# Side-chain changes in a minibinder against a Klebsiella DUF6883 protein

The target was a DUF6883 domain-containing protein from *Klebsiella pneumoniae*, represented by this sequence: GLHETRCDSSLSKIPAFESPYVKGFISENGTLVNAEYAVIDPKKLATYALDSTHPTGGHKARVFESALGYNPTNADVLAARIQKGVLSAPATILQTNNYGQTMAVDMPILGINGETAVIRTGWMYETDALVPRLTTIYVK

The starting design was a 66-residue minibinder: QLQNMTPREMRDHAYDFFMMFEDENNGKASAEAMRKEFEKYLQDFADNPEAIEVYREQFELYMAQQ

Predicted starting complex, target first:
């Protein structure tokens, strides 16, 4: 909205490009805003990111299995570990457009096999959304 | 083969492409290099013209930020 709103103690401190959708969904600690409410759909992980037979994502899925032991049968464990990791890992803005804002978060993840690797996670705040949802993952 | 995707799922796949491309190139690839790889990516969706339309829109929005 216009700058006549008085949610800031300083004059002229509420321009449109300081909104979360313009400035970014990065908290003062460098993490995703509302990270504790992040939405991760384990079925999407099992059917895309961890499905080694998927036509466009299969190669990424094979790396998750070979490096960390994740596959569709244990996608819920991976989802839970990403849910925890996103609380403290730094976020980077990728793009902002009329559909929302996309973000990347890199985090170390413990595998089923006891190994650890850094994964990149992709997140979306759709227009009008206040919480991020996971869009994709891959092992870096 | 991906003809059952919703427009939101199509957009997510485009975001996946942009993220991986930037990561693989450390953010330093030229616009021309990205366009070439994007056109190759679109070939995987030749049987889904709605997906191609969504991906092209997302590509143009992405490039407008660069």
């Amino acid at each position: 909205g216009l700058h006549e709103t008085r949610c800031d103690s300083s004059l002229s401190k509420i321009p449109a490009f300081e909104s979360p959708y313009v400035k970014g969904f990065i908290s003062e600690n460098g993490t995703l805003v509302n990270a504790e409410y992040a939405v991760i759909d384990p079925k999407k992980l099992a059917t895309y990111a961890l499905d080694s037979t998927h036509p466009t994502g299969g190669h990424k899925a094979r790396v998750f299995e070979s490096a960390l032991g994740y596959n569709p049968t244990n996608a819920d464990v991976l989802a839970a570990r990403i849910q925890k990791g996103v609380l403290s890992a730094p976020a980077t803005i990728l793009q902002t457009n009329n559909y929302g804002q996309t973000m990347a978060v890199d985090m170390p993840i413990l595998g089923i096999n006891g190994e650890t690797a850094v994964i990149r996670t992709g997140w979306m705040y759709e227009t009008d959304a206040l919480v991020p949802r996971l869009t994709t993952i891959y092992v870096k | 083969q991906l003809q059952n995707m919703t427009p939101r799922e199509m957009r997510d796949h485009a975001y996946d492409f942009f993220m991986m491309f930037e990561d693989e190139n450390n953010g330093k690839a030229s616009a021309e290099a990205m366009r070439k790889e994007f056109e190759k990516y679109l070939q995987d969706f030749a049987d889904n013209p709605e997906a191609i339309e969504v991906y092209r829109e997302q590509f143009e929005l992405y490039m407008a930020q660069q």

All structures and binding outcomes described here were computed predictions, and none was measured experimentally.

The site comprised a set of target strands bordered by helices and loops. Along the binder's first helix, Asp12, Asp16 and Asp23 paired with basic target residues, while Met19 lay against the strands. The second helix touched target Thr56, and the third lay along target Gln95 to Tyr99. Each variant was made from, and compared with, the best design so far, termed the baseline.

## Arg8Tyr/Gln58Trp

Arg8Tyr/Gln58Trp appeared highly detrimental to predicted binding. Binder Arg8 had formed a salt bridge with target Glu126, and Gln58 had rested against target Tyr99. The aromatic replacements removed a charge and added bulk, but the variant could not be placed reliably, so neither effect could be singled out.

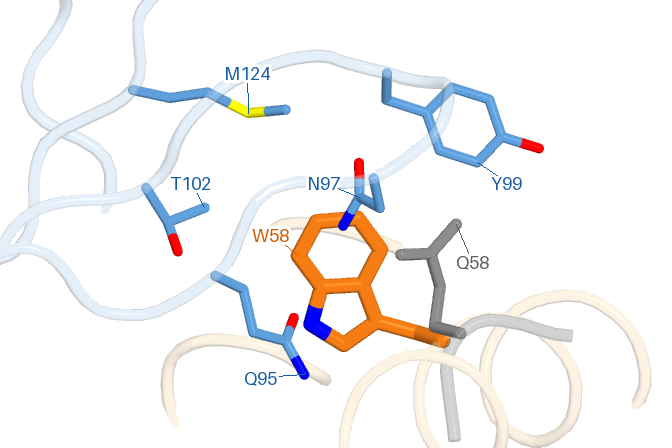
Gln58Trp, with the old side chain in gray, the new in orange, and target residues including Gln95, Asn97 and Tyr99 in blue. The close-ups each come from a single predicted structure, whose polar contacts are dashed; the text goes by what most predictions agree on, which may be fewer bonds.

## Asp12Gly/Asp23Pro

Asp12Gly/Asp23Pro brought a severe predicted impairment. Binder Asp12 had paired with target Lys44 and Arg133, and Asp23 with target Arg120 and Lys140. Both charges were removed, and since glycine and proline tend to destabilize helices, the first helix may also have suffered.

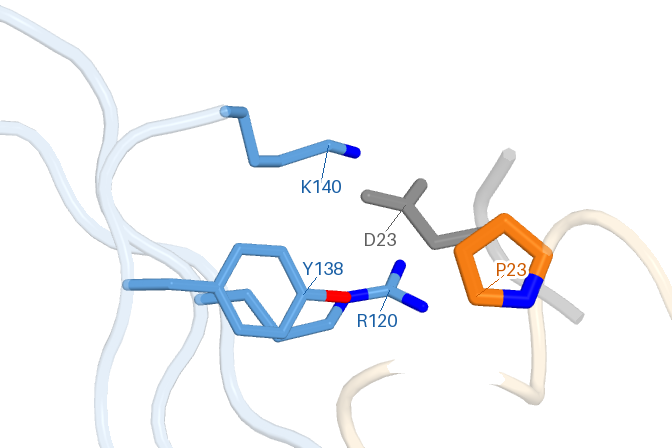
Asp23Pro, overlaid on the baseline pose, near target Arg120, Tyr138 and Lys140.

## Asp12Leu/Gln65Glu

Asp12Leu/Gln65Glu greatly reduced modelled binding, leaving no dependable pose. Leucine could not reproduce the salt bridges of binder Asp12. Glutamate, for its part, lacked the amide donor with which binder Gln65 had probably bonded to the backbone of target Thr96.

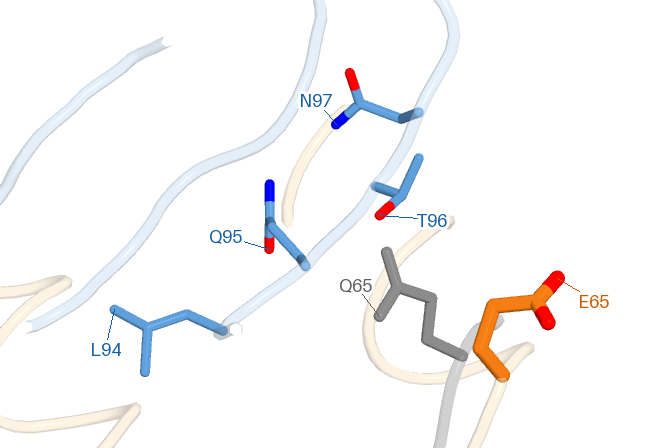
Gln65Glu, overlaid on the baseline pose, near target Gln95 and Thr96.

## Asp12Asn/Phe18Tyr

For Asp12Asn/Phe18Tyr, the prediction was a large decrease in binding. Binder Phe18 had only grazed target Gln95, and asparagine preserved the shape of Asp12 without its charge. Together with the glycine and leucine variants, this suggested that target Lys44 and Arg133 needed an acidic partner, although position 12 was never changed alone.

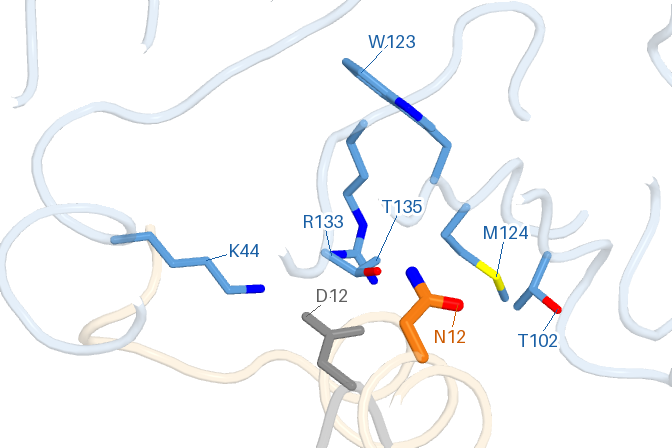
Asp12Asn, overlaid on the baseline pose, near target Lys44, Arg133 and Thr135.

## Arg11Leu/Phe18Gln

With Arg11Leu/Phe18Gln, predicted affinity fell sharply. Binder Arg11 had leaned on target Tyr99, whereas Phe18 had contributed little direct contact. Phe18 may have supported the binder's own fold, but the contacts alone did not explain so large a loss.

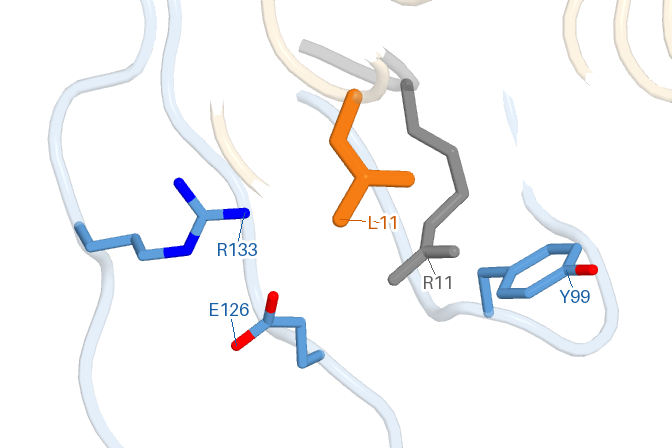
Arg11Leu, overlaid on the baseline pose, near target Tyr99, Glu126 and Arg133.

## Arg11Lys/Glu57Pro

The computed outcome of Arg11Lys/Glu57Pro was strongly negative for binding. Lysine conserved the charge at binder position 11, though not arginine's flat end group. Proline could not make Glu57's hydrogen bond to target Tyr99 and may have distorted the third helix.

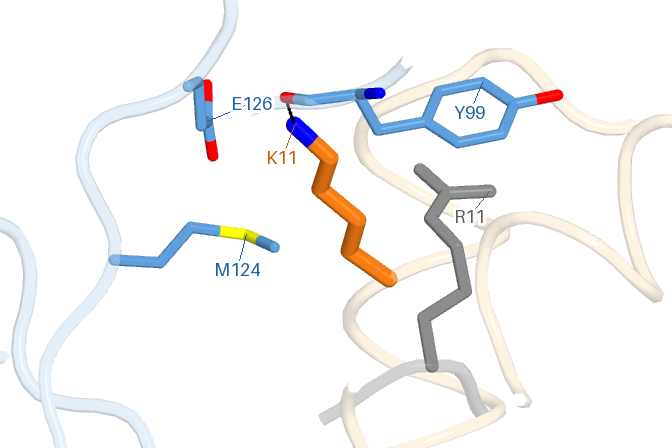
Arg11Lys near target Tyr99, Met124 and Glu126.

## Gln1Ala/Arg8Tyr

Gln1Ala/Arg8Tyr appeared very damaging to modelled binding. Because binder Gln1 had merely brushed target Pro55, suspicion fell on Tyr8, now shared by two poor variants. Its rigid ring may have fitted badly beside target Glu126 and Arg133.

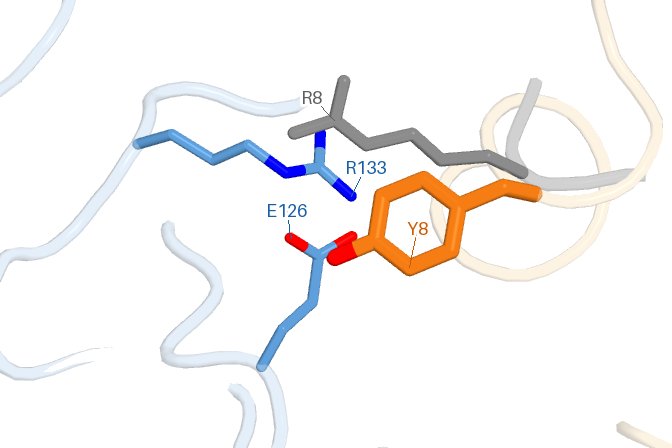
Arg8Tyr, overlaid on the baseline pose, near target Glu126 and Arg133.

## Met19His/Leu61Glu

Met19His/Leu61Glu was predicted to impair binding severely. Binder Met19 had nestled among target Leu94, Arg120, Gly122, Thr136 and Tyr138, and Leu61 against target Asn97 and Tyr99. No credible pose remained, plausibly because polar groups were costly to bury where hydrophobic side chains had fitted.

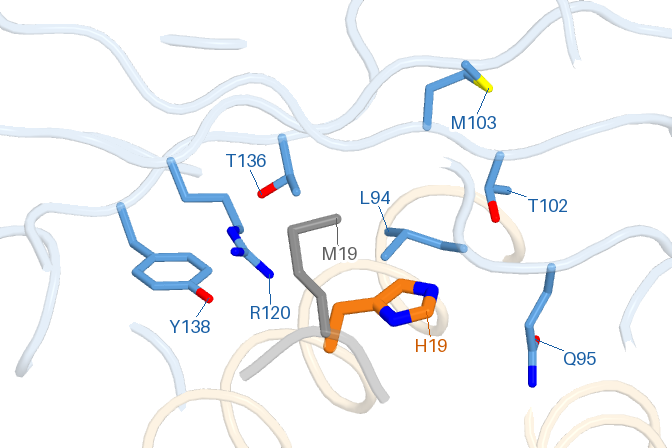
Met19His near target Leu94, Arg120, Thr136 and Tyr138.

## Arg8Lys/Leu61Trp

Arg8Lys/Leu61Trp greatly reduced expected binding, so the starting design remained the baseline. Lysine kept the charge that had paired with target Glu126, but with a shorter reach. Tryptophan may have been too large for the space beside target Asn97 and Tyr99, although either change could have been responsible.

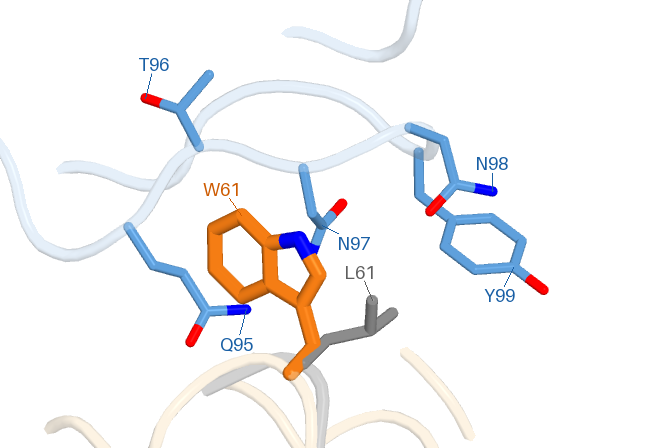
Leu61Trp, overlaid on the baseline pose, near target Gln95, Asn97 and Tyr99.

## Tyr15Gln/Met20Glu

For Tyr15Gln/Met20Glu, the prediction was an increase in binding. Binder Tyr15 had contacted target Thr102 and Met124; Gln15 retained the former and hydrogen-bonded to target Gln95. Glu20, like methionine, lay against target Lys60 and Tyr138, but added a hydrogen bond to target His59. A backbone hydrogen bond also arose between binder Leu61 and target Gln95. Polar side chains seemed to suit these polar neighbours, and both changes entered the baseline.

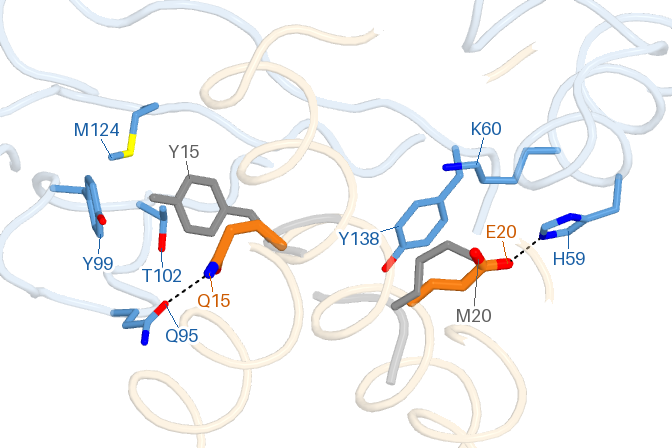
Tyr15Gln/Met20Glu near target His59, Lys60, Gln95 and Thr102.

## Arg35Gln/Asp44His

With Arg35Gln/Asp44His, predicted affinity rose, and both second-helix changes were carried forward. Binder His44 settled against target Thr56, which aspartate had scarcely reached, while position 35 made no lasting target contact in either form. Elsewhere, binder Gln1 gained a hydrogen bond to target Asp51, and Glu20 a salt bridge with target Lys60. The larger histidine may have helped seat the binder against the target loop.

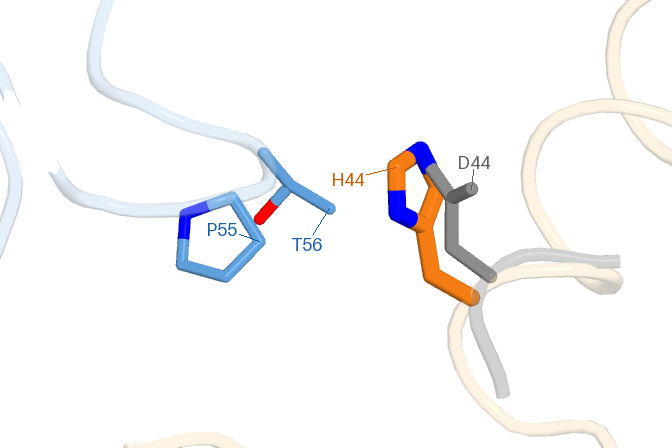
Asp44His near target Pro55 and Thr56.

## Arg8Gln/Tyr55Leu

The computed outcome of Arg8Gln/Tyr55Leu was positive for binding, and this variant became the baseline. Binder Gln8 replaced the salt bridge to target Glu126 with a hydrogen bond and stayed against target Arg133, probably relieving charge repulsion without tyrosine's bulk. Position 55 had no steady target contact before or after, but could have acted through the fold. Binder Gln15 now bonded to target Thr135 and the Trp123 backbone, while both Gln15 and Leu61 lost their hydrogen bonds to target Gln95.

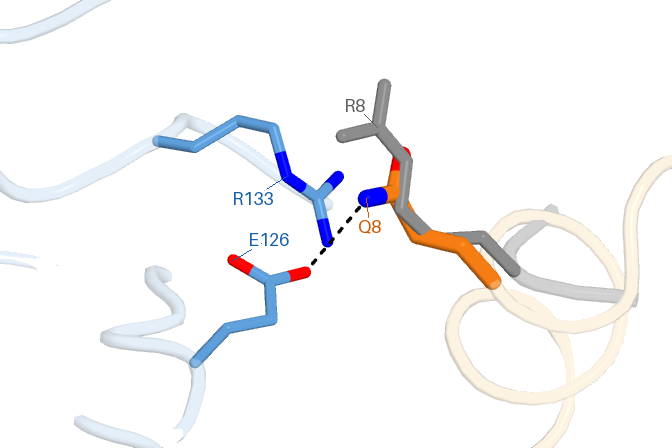
Arg8Gln near target Glu126 and Arg133.

## Asp16Pro/Phe18Tyr

Asp16Pro/Phe18Tyr appeared highly detrimental to predicted binding. Binder Asp16 had hydrogen-bonded to target Tyr48 and Thr136 and paired with target Lys60. Proline offered none of this and probably disrupted the helix. The peripheral Tyr18 could not be cleared, having also featured in an earlier large loss.

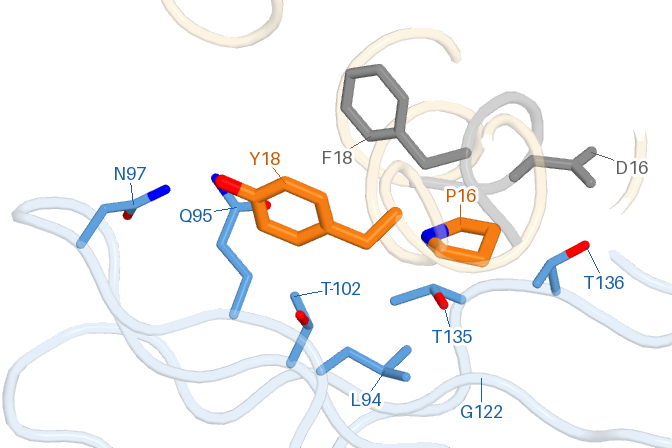
Asp16Pro/Phe18Tyr, overlaid on the baseline pose, near target Gln95, Thr135 and Thr136.

## Gln15Asn/Asp16Met

Gln15Asn/Asp16Met brought a severe predicted impairment, with no reliable placement. Asparagine may have been too short to reach target Thr135 and the Trp123 backbone. Methionine suits helices but lacked the carboxylate that had engaged target Tyr48, Lys60 and Thr136.

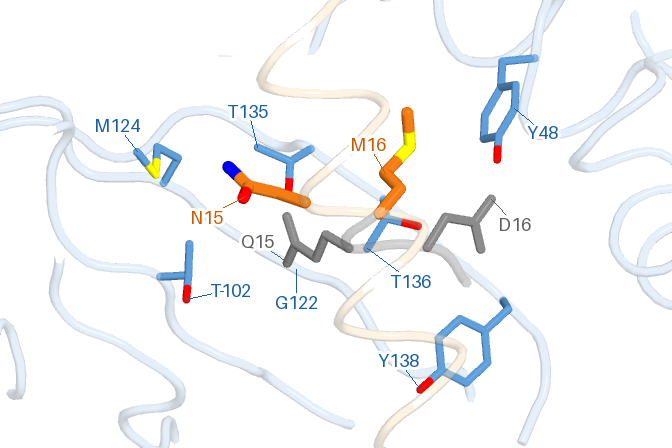
Gln15Asn/Asp16Met near target Tyr48, Thr102, Thr135 and Thr136.

## Gln15Leu/His44Leu

Gln15Leu/His44Leu reduced modelled binding and was not retained. The leucines still touched target Thr102 and Thr56, respectively, but the hydrogen bonds of binder Gln15 disappeared, a plausible cause of the decline. Binder Gln1 also lost its bond to target Asp51, and Met19 its packing against target Tyr138, although Leu2 and Glu20 gained packing.

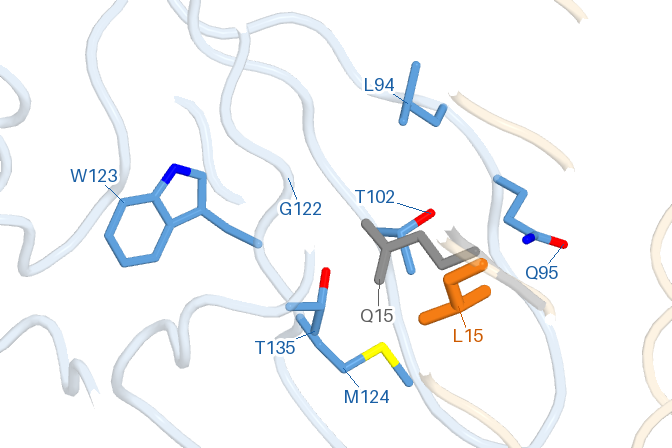
Gln15Leu near target Thr102, Trp123 and Thr135.

## Glu57Phe/Gln58Asn

For Glu57Phe/Gln58Asn, the prediction was a decrease in binding, and the baseline stood. Binder Phe57 still met target Tyr99 but without glutamate's hydrogen bond, suggesting that packing alone served less well. Position 58 remained marginal. Binder Met19, Asp23 and Leu61 each lost some packing, while Gln65 gained a hydrogen bond to target Gln95.

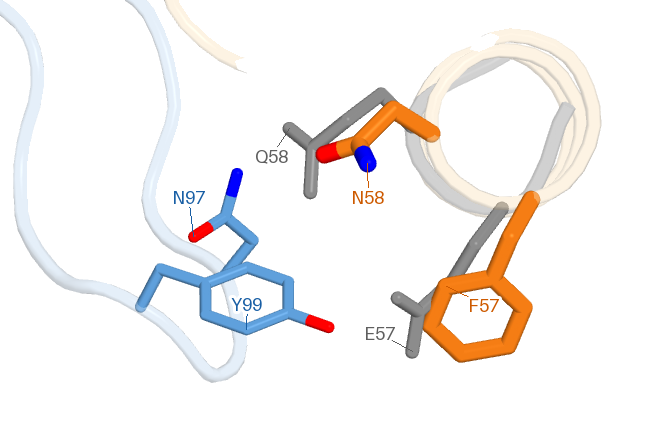
Glu57Phe/Gln58Asn near target Asn97 and Tyr99.

## The resulting design and the target's preferences

The best design carried Arg8Gln/Tyr15Gln/Met20Glu/Arg35Gln/Asp44His/Tyr55Leu. Its interface was modelled with confidence, and its predicted binding was far better than that of the starting design.

Its sequence was: QLQNMTPQEMRDHAQDFFMEFEDENNGKASAEAMQKEFEKYLQHFADNPEAIEVLREQFELYMAQQ

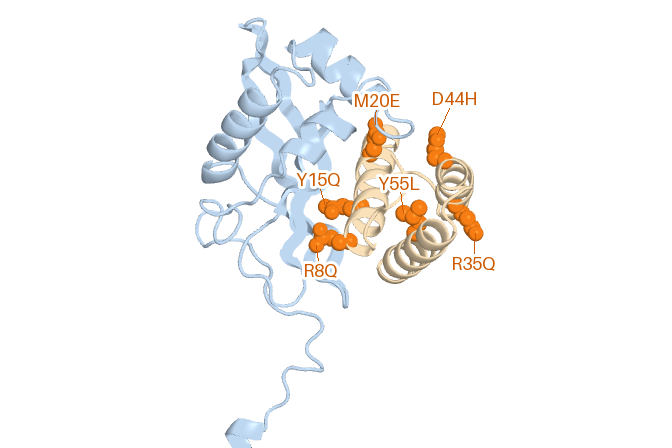
The final complex, with the target in pale blue, the binder in pale orange and the changed side chains as orange spheres.

The predictions favored a binder whose first helix carried most of the interface, with acids at positions 12, 16, 20 and 23 facing target Lys44, Arg133, Lys60 and Arg120. Among these, they favored a flexible hydrophobic side chain at 19 and neutral, hydrogen-bonding glutamines at 8 and 15. Support came from binder Tyr41, His44 and Phe45 at target Thr56, from binder Arg11, Glu57 and Leu61 around target Tyr99, and from binder Tyr62 and Gln65 at target Gln95.

Because changes always came in pairs, preferences at single positions remained inferences. Within that limit, the predictions argued against removing the first helix's interface acids, putting proline in helices, placing large aromatics at 8 or 61, making 19 or 61 polar, and trading hydrogen bonds at 15 or 57 for hydrophobic contact alone.